Designing a small helical binder for YgiN

The target is YgiN, a bacterial quinol monooxygenase. The site of interest combines helices with a strand whose backbone is open to hydrogen bonding, and its hydrophobic side chains are interspersed with charged ones.

Target sequence: MKFIKSAFTILALIFLTYSCGVQNKMKTTTPRDEMLIRISEIKIEEQYLEEYIKILKYEAEASVRLEPGVISIYPMFQKENPTEIRILEIYADNEAYKAHLETPHFKEYKSSTLNMVESLKLIDMEAIDGETMSKIFKKLE

The starting design is a 67-residue minibinder: DAGLTRRERLEAYARILEKAAEKREYGPEDREIAEYLVEVMNSPDASEADRELAREIREELMKAYAY

The two are predicted to dock like this:
């Protein structure tokens, strides 16, 4: 009982502290300097790959459509190792990231796929040229 | 471990998942823990307090990572 509260508190504090630390590291006030950019590296159990991709595709589409603060959820897989998933995640700011974690479509994704994931690593990224991003995606229109 | 009570295992596993969240990594060992949490949540032999603890740890795990 005491340990439950400690475990929840510690996990929540670590998550919040990390988010605050990311914002403090960005010292400018421009909107693009507040973006959270991440590469998620996800290895999926071979037997679940087809189902996982269907679920991820749905969740990524829902996130981009329903959440103005989700600039990108762009899932990919390695061509030679398709169980190796990569997701380019871009959030407008830390508040958008926190809101994303609370959405029904993210929660459904997570609960449905937790048993399919062999390993996961979240790698924070910094844009080399944040001003070009909108031009790149406009070429697809 | 064979020498630990269910409560003690849950508490140890919560600490392991907490460290994984700090490193922003989730691997096969962490997955085995997540599967154990589900087993406890559904166990008729577990106390309600232990089932609730397992549920709470799992809910925090699902919130710890975006994807």
């Amino acid at each position: 009982m005491k340990f439950i509260k400690s475990a929840f508190t510690i996990l929540a504090l670590i998550f919040l502290t990390y988010s605050c630390g990311v914002q403090n590291k960005m010292k400018t006030t421009t909107p693009r300097d507040e973006m959270l950019i991440r590469i998620s590296e996800i290895k999926i159990e071979e037997q679940y790959l087809e189902e996982y991709i269907k679920i991820l595709k749905y969740e990524a589409e829902a996130s981009v459509r329903l959440e103005p603060g989700v600039i990108s959820i762009y899932p990919m897989f390695q061509k030679e190792n398709p169980t190796e998933i990569r997701i380019l995640e871009i959030y407008a700011d830390n508040e958008a990231y926190k809101a994303h974690l609370e959405t029904p479509h993210f929660k459904e994704y997570k609960s449905s796929t937790l048993n399919m994931v062999e390993s996961l690593k979240l790698i924070d990224m910094e844009a080399i040229d944040g001003e070009t991003m909108s031009k790149i995606f406009k070429k697809l229109e | 471990d064979a020498g630990l009570t269910r409560r003690e295992r849950l508490e140890a596993y919560a600490r392991i998942l907490e460290k994984a969240a700090e490193k922003r990594e989730y691997g096969p060992e962490d997955r085995e823990i997540a599967e154990y949490l589900v087993e406890v949540m559904n166990s008729p032999d577990a106390s309600e307090a232990d089932r609730e603890l397992a549920r709470e740890i799992r809910e925090e795990l699902m919130k710890a990572y975006a994807y």

At the start, the binder's loop from Arg24 to Tyr26 lies along the target strand from Leu120 to Leu122. The binder's second helix reaches target Glu45, its third helix rests against target Leu114, and its tail ends with Tyr67 among nonpolar and acidic target residues. All structures and outcomes here come from computational prediction, with nothing measured in an assay.

1. With tyrosine in place of Arg58, in the binder's third helix, computed binding is essentially unchanged. Both side chains lie against target Leu114, which suggests that an aromatic ring and the hydrocarbon stem of arginine serve about equally well. Arg58 stays.

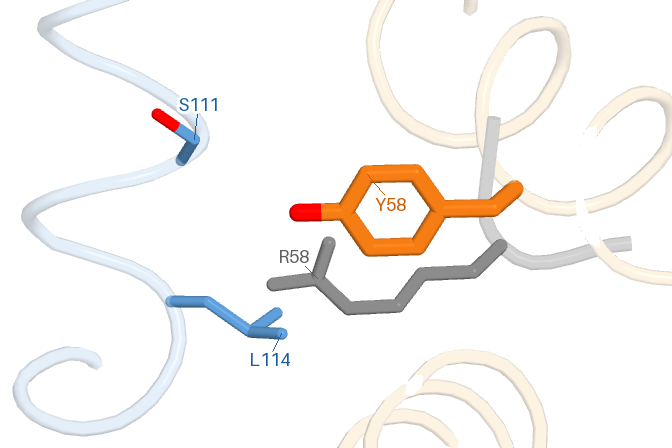
Tyrosine (orange) in place of binder Arg58 (gray), with target Ser111 and Leu114 in blue. Only one of the repeated predictions is pictured each time, with dashes for its possible hydrogen bonds; the discussion ignores those that don't recur across predictions.

2. Asparagine in place of Glu11 makes no appreciable difference to predicted binding. Neither residue keeps a steady contact with the target from this first-helix position, and the starting design stands.

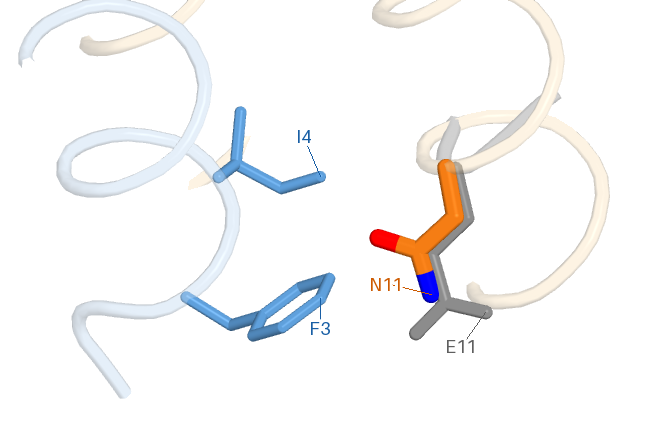
Asparagine in place of binder Glu11, with target Phe3 and Ile4.

3. Phenylalanine in place of Leu53, in the third helix, leaves computed binding about level. The leucine touches target Ile4, whereas the ring finds no lasting partner, so that contact seems to matter little. The mutation is not kept.

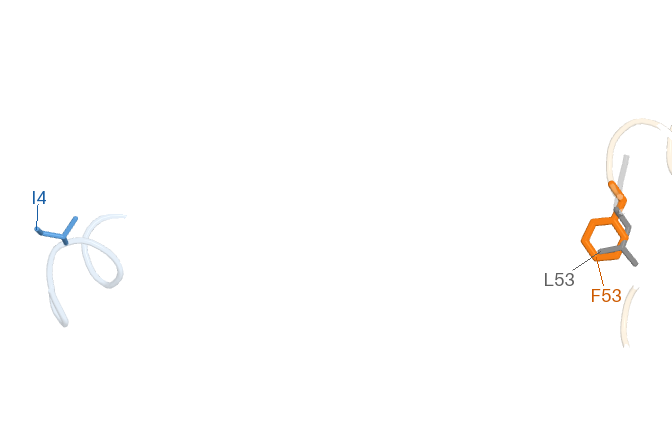
Phenylalanine in place of binder Leu53, with target Ile4.

4. This mutant has lysine in place of Arg31, aspartate in place of Glu60 and histidine in place of Tyr67, and computed binding goes up. In the second helix, Lys31 retains the salt bridge to target Glu45 and the hydrogen bond to the backbone of Asn115, and also bonds to that of Val117. At the binder's tip, His67 gives up tyrosine's contacts with target Leu56, His100 and Phe106, but hydrogen bonds to Glu89 as well as Glu59. A compact polar ring may suit this acidic pocket. Binder position 60 has no steady contact before or after. All three mutations are carried forward, although their contributions cannot be separated.

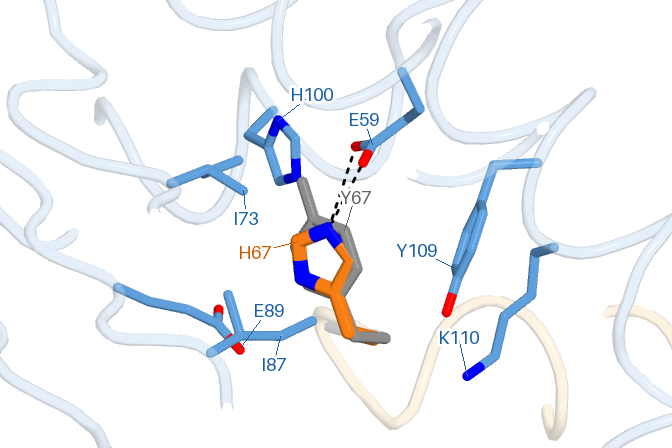
Histidine in place of binder Tyr67, with target Glu59, Ile73, Ile87, Glu89, His100, Tyr109 and Lys110.

5. Histidine in place of Gly27, together with leucine in place of Ala66, brings a large predicted loss. In the best design so far, Gly27 grazes target Glu118 and Ser119, and Ala66 sits against target Tyr97. The mutant cannot be placed reliably on the target. Either loop position may lack room for a bigger residue, and both mutations are dropped.

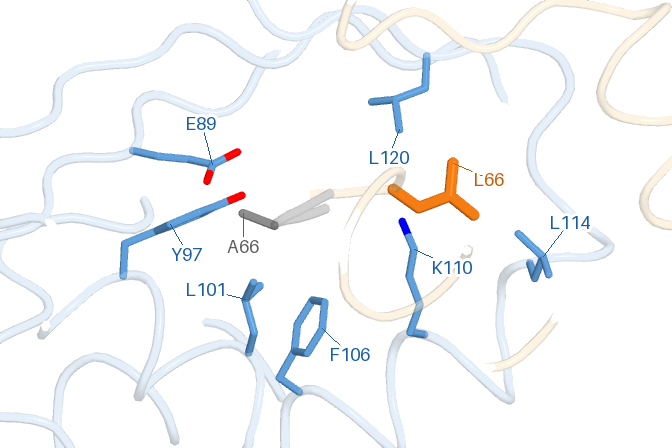
Leucine in place of binder Ala66, overlaid on the earlier design's pose, with target residues including Tyr97, Leu101 and Phe106.

6. Phenylalanine in place of Tyr65, in the tail, is predicted to boost binding. The ring still meets target Leu120 and Leu122, and the residue gains a backbone hydrogen bond with target Lys110. Elsewhere, binder His67 picks up target His100, while binder Tyr26 stops packing against target Leu120. Removing the hydroxyl plausibly spares a polar group an unfavorable place beside leucines. This becomes the best design so far.

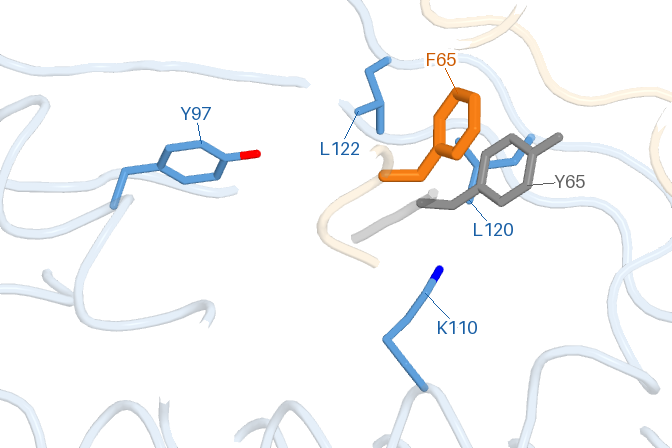
Phenylalanine in place of binder Tyr65, with target Tyr97, Lys110, Leu120 and Leu122.

7. With tryptophan in place of Lys63, in the third helix, computed binding goes down sharply. A salt bridge to target Glu102 is traded for packing against Phe106 and Lys107, and binder Phe65 loses touch with target Leu122. The added bulk apparently cannot repay the lost charge pair and disturbed tail, so Lys63 stays.

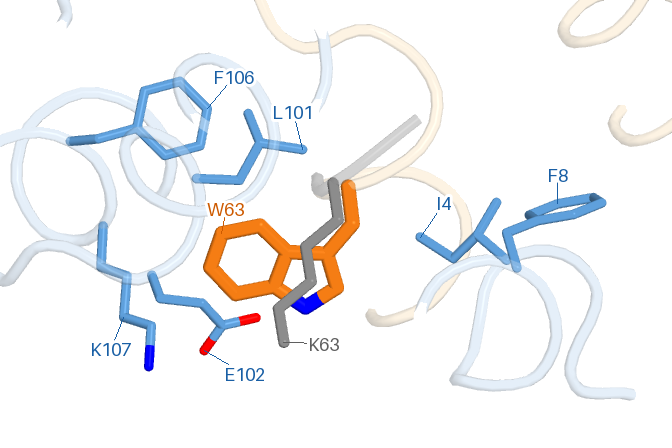
Tryptophan in place of binder Lys63, with target residues including Glu102, Phe106 and Lys107.

8. Threonine in place of Ile57 has little effect on predicted binding. Binder Tyr26 regains its packing against target Leu120, but position 57, in the third helix, has no steady target partner with either side chain. Ile57 is retained.

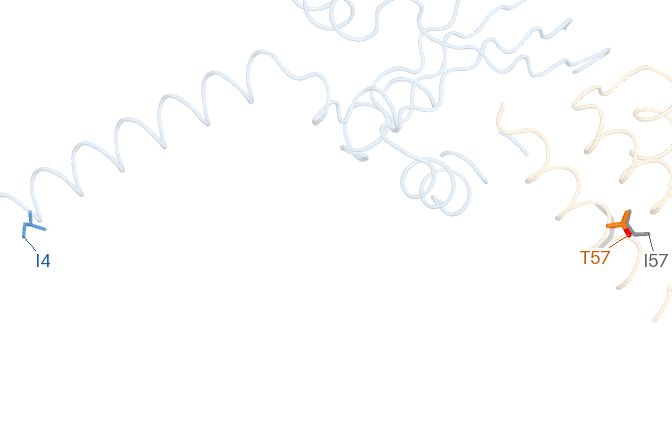
Threonine in place of binder Ile57, with target Ile4.

9. Aspartate in place of Glu18 and glutamine in place of Lys31 are together predicted to diminish binding greatly. Binder Glu18 only brushes target Phe3, whereas Lys31 pairs with target Glu45 and bonds to the target backbone. Neutral glutamine cannot form a salt bridge, making it the likelier cause, but the mutant has no dependable modelled placement and neither mutation is tested alone. Both are discarded.

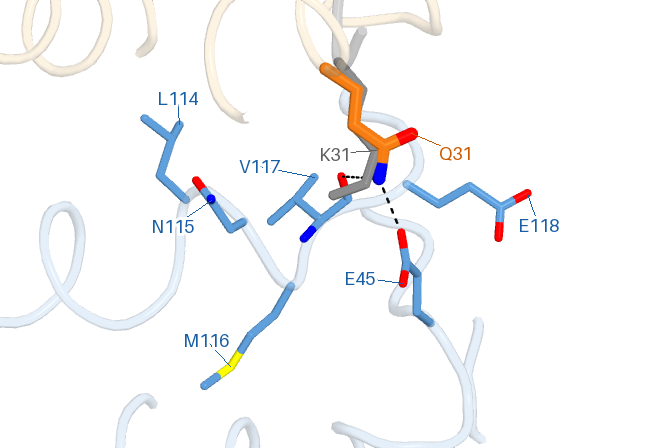
Glutamine in place of binder Lys31, with target Glu45 and Leu114 through Glu118.

10. Tryptophan in place of Tyr26 gives a large predicted loss. This loop residue keeps its backbone bond to target Leu120, but its ring moves from target Val117 to Leu114, Ser119 and Leu120. Binder Lys31 now touches target Val117 without hydrogen bonding to it, and binder Phe65 leaves target Leu122. The larger ring seems to unsettle its neighbors, and Tyr26 stays.

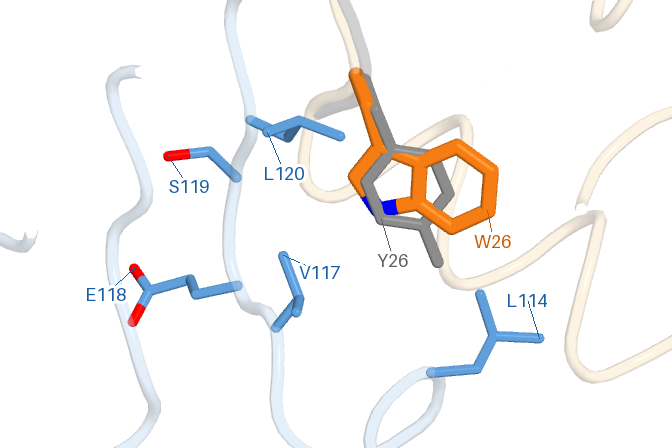
Tryptophan in place of binder Tyr26, with target Leu114 and Val117 through Leu120.

11. With phenylalanine in place of Glu25, valine in place of Leu61 and proline in place of Lys63, computed binding goes down steeply. The salt bridges from binder Glu25 to target Lys121 and from binder Lys63 to target Glu102 disappear, as does Leu61's faint contact with target Leu114. Binder Met62 shifts from target Lys110 and Ser111 to Leu114, and binder Phe65 again loses target Leu122. Proline may also distort the third helix, but no single mutation can be blamed. None is kept.

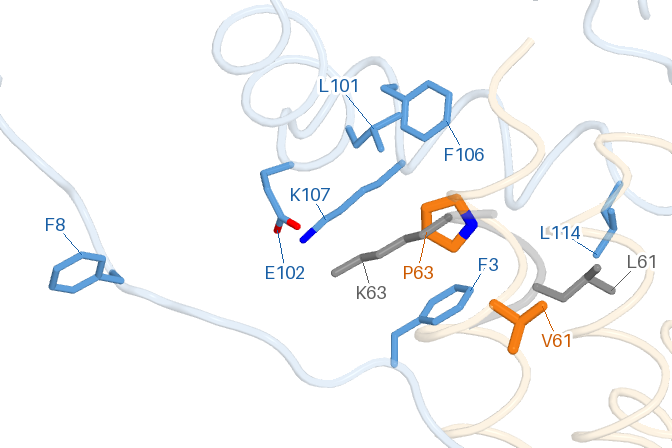
Proline in place of binder Lys63 and valine in place of Leu61, with target residues including Leu101, Glu102, Phe106 and Leu114.

12. A mutant with glutamate in place of both Ala14 and Leu17, and isoleucine in place of Arg24, shows a large predicted loss. Its position on the target is uncertain. Isoleucine cannot reproduce arginine's salt bridge to target Asp124. Binder Ala14 and Leu17 have little or no target contact, but charging them might destabilize the first helix. The causes remain entangled, and the mutant is set aside.

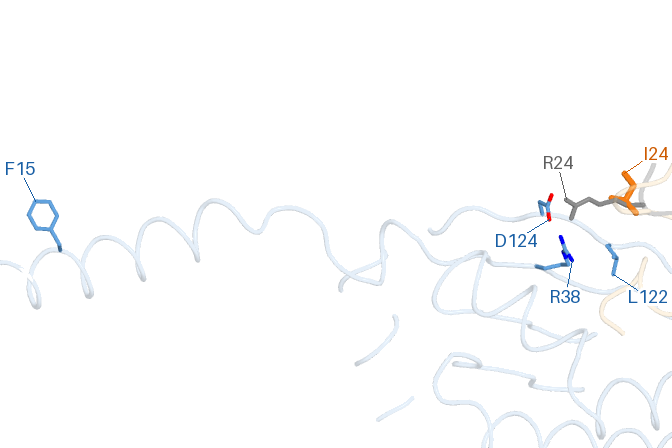
Isoleucine in place of binder Arg24, with target Phe15, Arg38, Leu122 and Asp124.

13. With valine in place of Ile57, computed binding holds roughly steady. Neither side chain engages the target consistently, though binder Tyr26 gains contact with target Leu114. As with threonine, the position appears tolerant, and isoleucine stays.

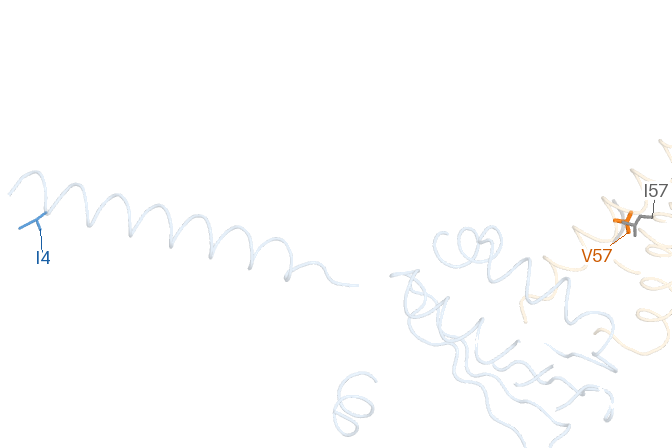
Valine in place of binder Ile57, with target Ile4.

14. Aspartate in place of Glu22 yields a predicted gain and is carried forward. The mutation shortens a first-helix side chain while preserving its charge. Neither residue has a steady target partner, so the contacts do not explain the result.

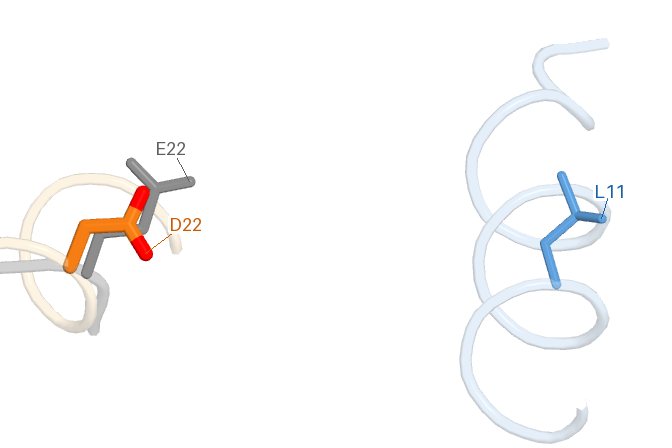
Aspartate in place of binder Glu22, with target Leu11.

15. Glycine in place of Arg24 is predicted to diminish binding. The backbone hydrogen bond to target Leu122 survives, but the packing against that leucine and the salt bridge to target Asp124 are gone. These contacts, perhaps along with a stiffer loop, seem to outweigh any repulsion from nearby target Arg38. Binder Arg24 remains.

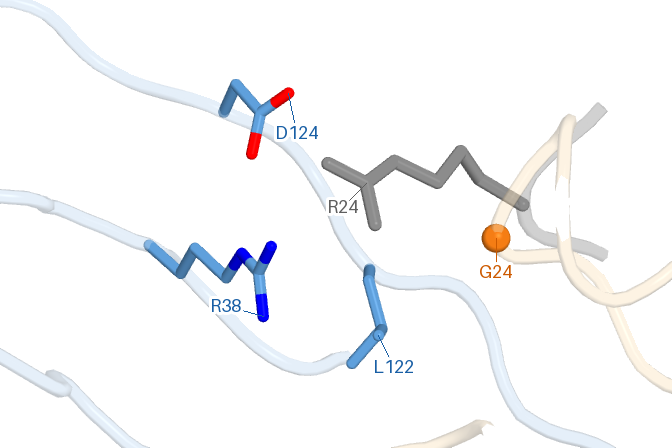
Glycine in place of binder Arg24, with target Arg38, Leu122 and Asp124.

16. With leucine in place of Glu11 and glutamine in place of Glu35, computed binding goes up. The first and second helices each shed a negative charge, but neither position steadily touches the target before or after. Any benefit is presumably indirect and cannot be assigned to either mutation. Both enter the best design so far.

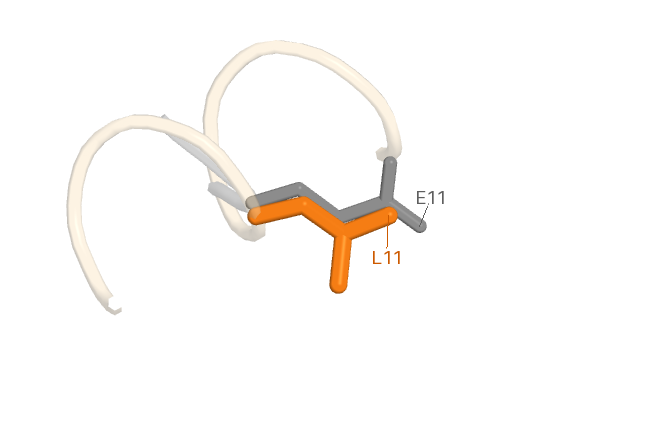
Leucine in place of binder Glu11, with no target residue near enough to show.

17. Tyrosine in place of Phe65 produces a large predicted loss. The ring still contacts target Leu120 and Leu122, but the backbone bond to target Lys110 disappears. Binder Ala66 also loses a backbone bond to target Arg38, while binder Lys63 and His67 part from target Leu101 and His100, respectively. Mirroring mutant 6, this suggests that the hydroxyl disturbs the seating of the whole tail. Phe65 stays.

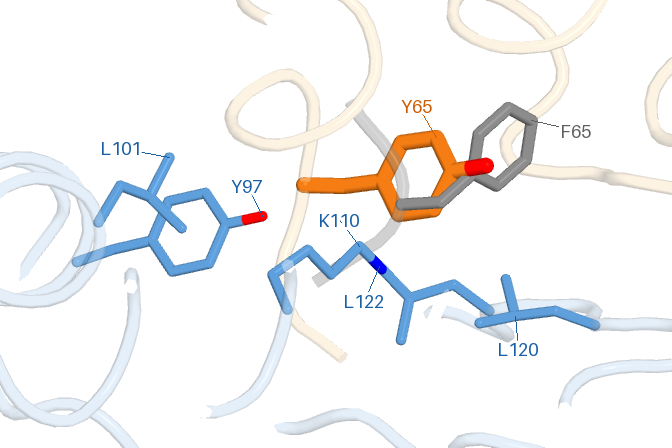
Tyrosine in place of binder Phe65, with target Tyr97, Leu101, Lys110, Leu120 and Leu122.

The best design overall is mutant 16, which differs from the start by Leu11, Asp22, Lys31, Gln35, Asp60, Phe65 and His67. Its predicted binding is far better than the starting design's, and its interface is modelled with confidence.

Final sequence: DAGLTRRERLLAYARILEKAADKREYGPEDKEIAQYLVEVMNSPDASEADRELAREIREDLMKAFAH

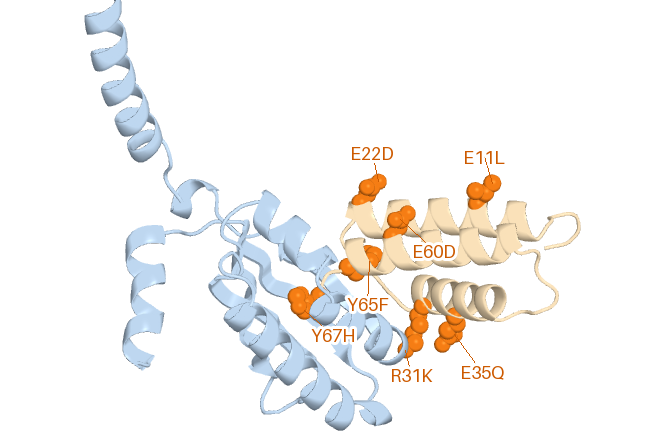
The final complex, with the target pale blue, the binder pale orange and side chains that differ from the start as orange spheres.

The predictions favor a binder that pairs a loop with the target's Leu120 to Leu122 strand and seats its tail in the neighboring pocket. In the binder's loop, they favor arginine at 24 and tyrosine at 26. In its tail, the clearest preference is for phenylalanine at 65, a ring without a hydroxyl, against the target's leucines. Small residues at 27 and 66, and histidine at 67 facing target Glu59 and Glu89, are also favored, though only on evidence from combined mutations.

Around these contacts, the modelled interface matches charges: binder Arg24, Glu25, Lys31 and Lys63 pair with target Asp124, Lys121, Glu45 and Glu102, respectively. The predictions argue against removing those charges, against tryptophan at binder position 26 or 63, and against changes that draw Phe65 away from target Leu122.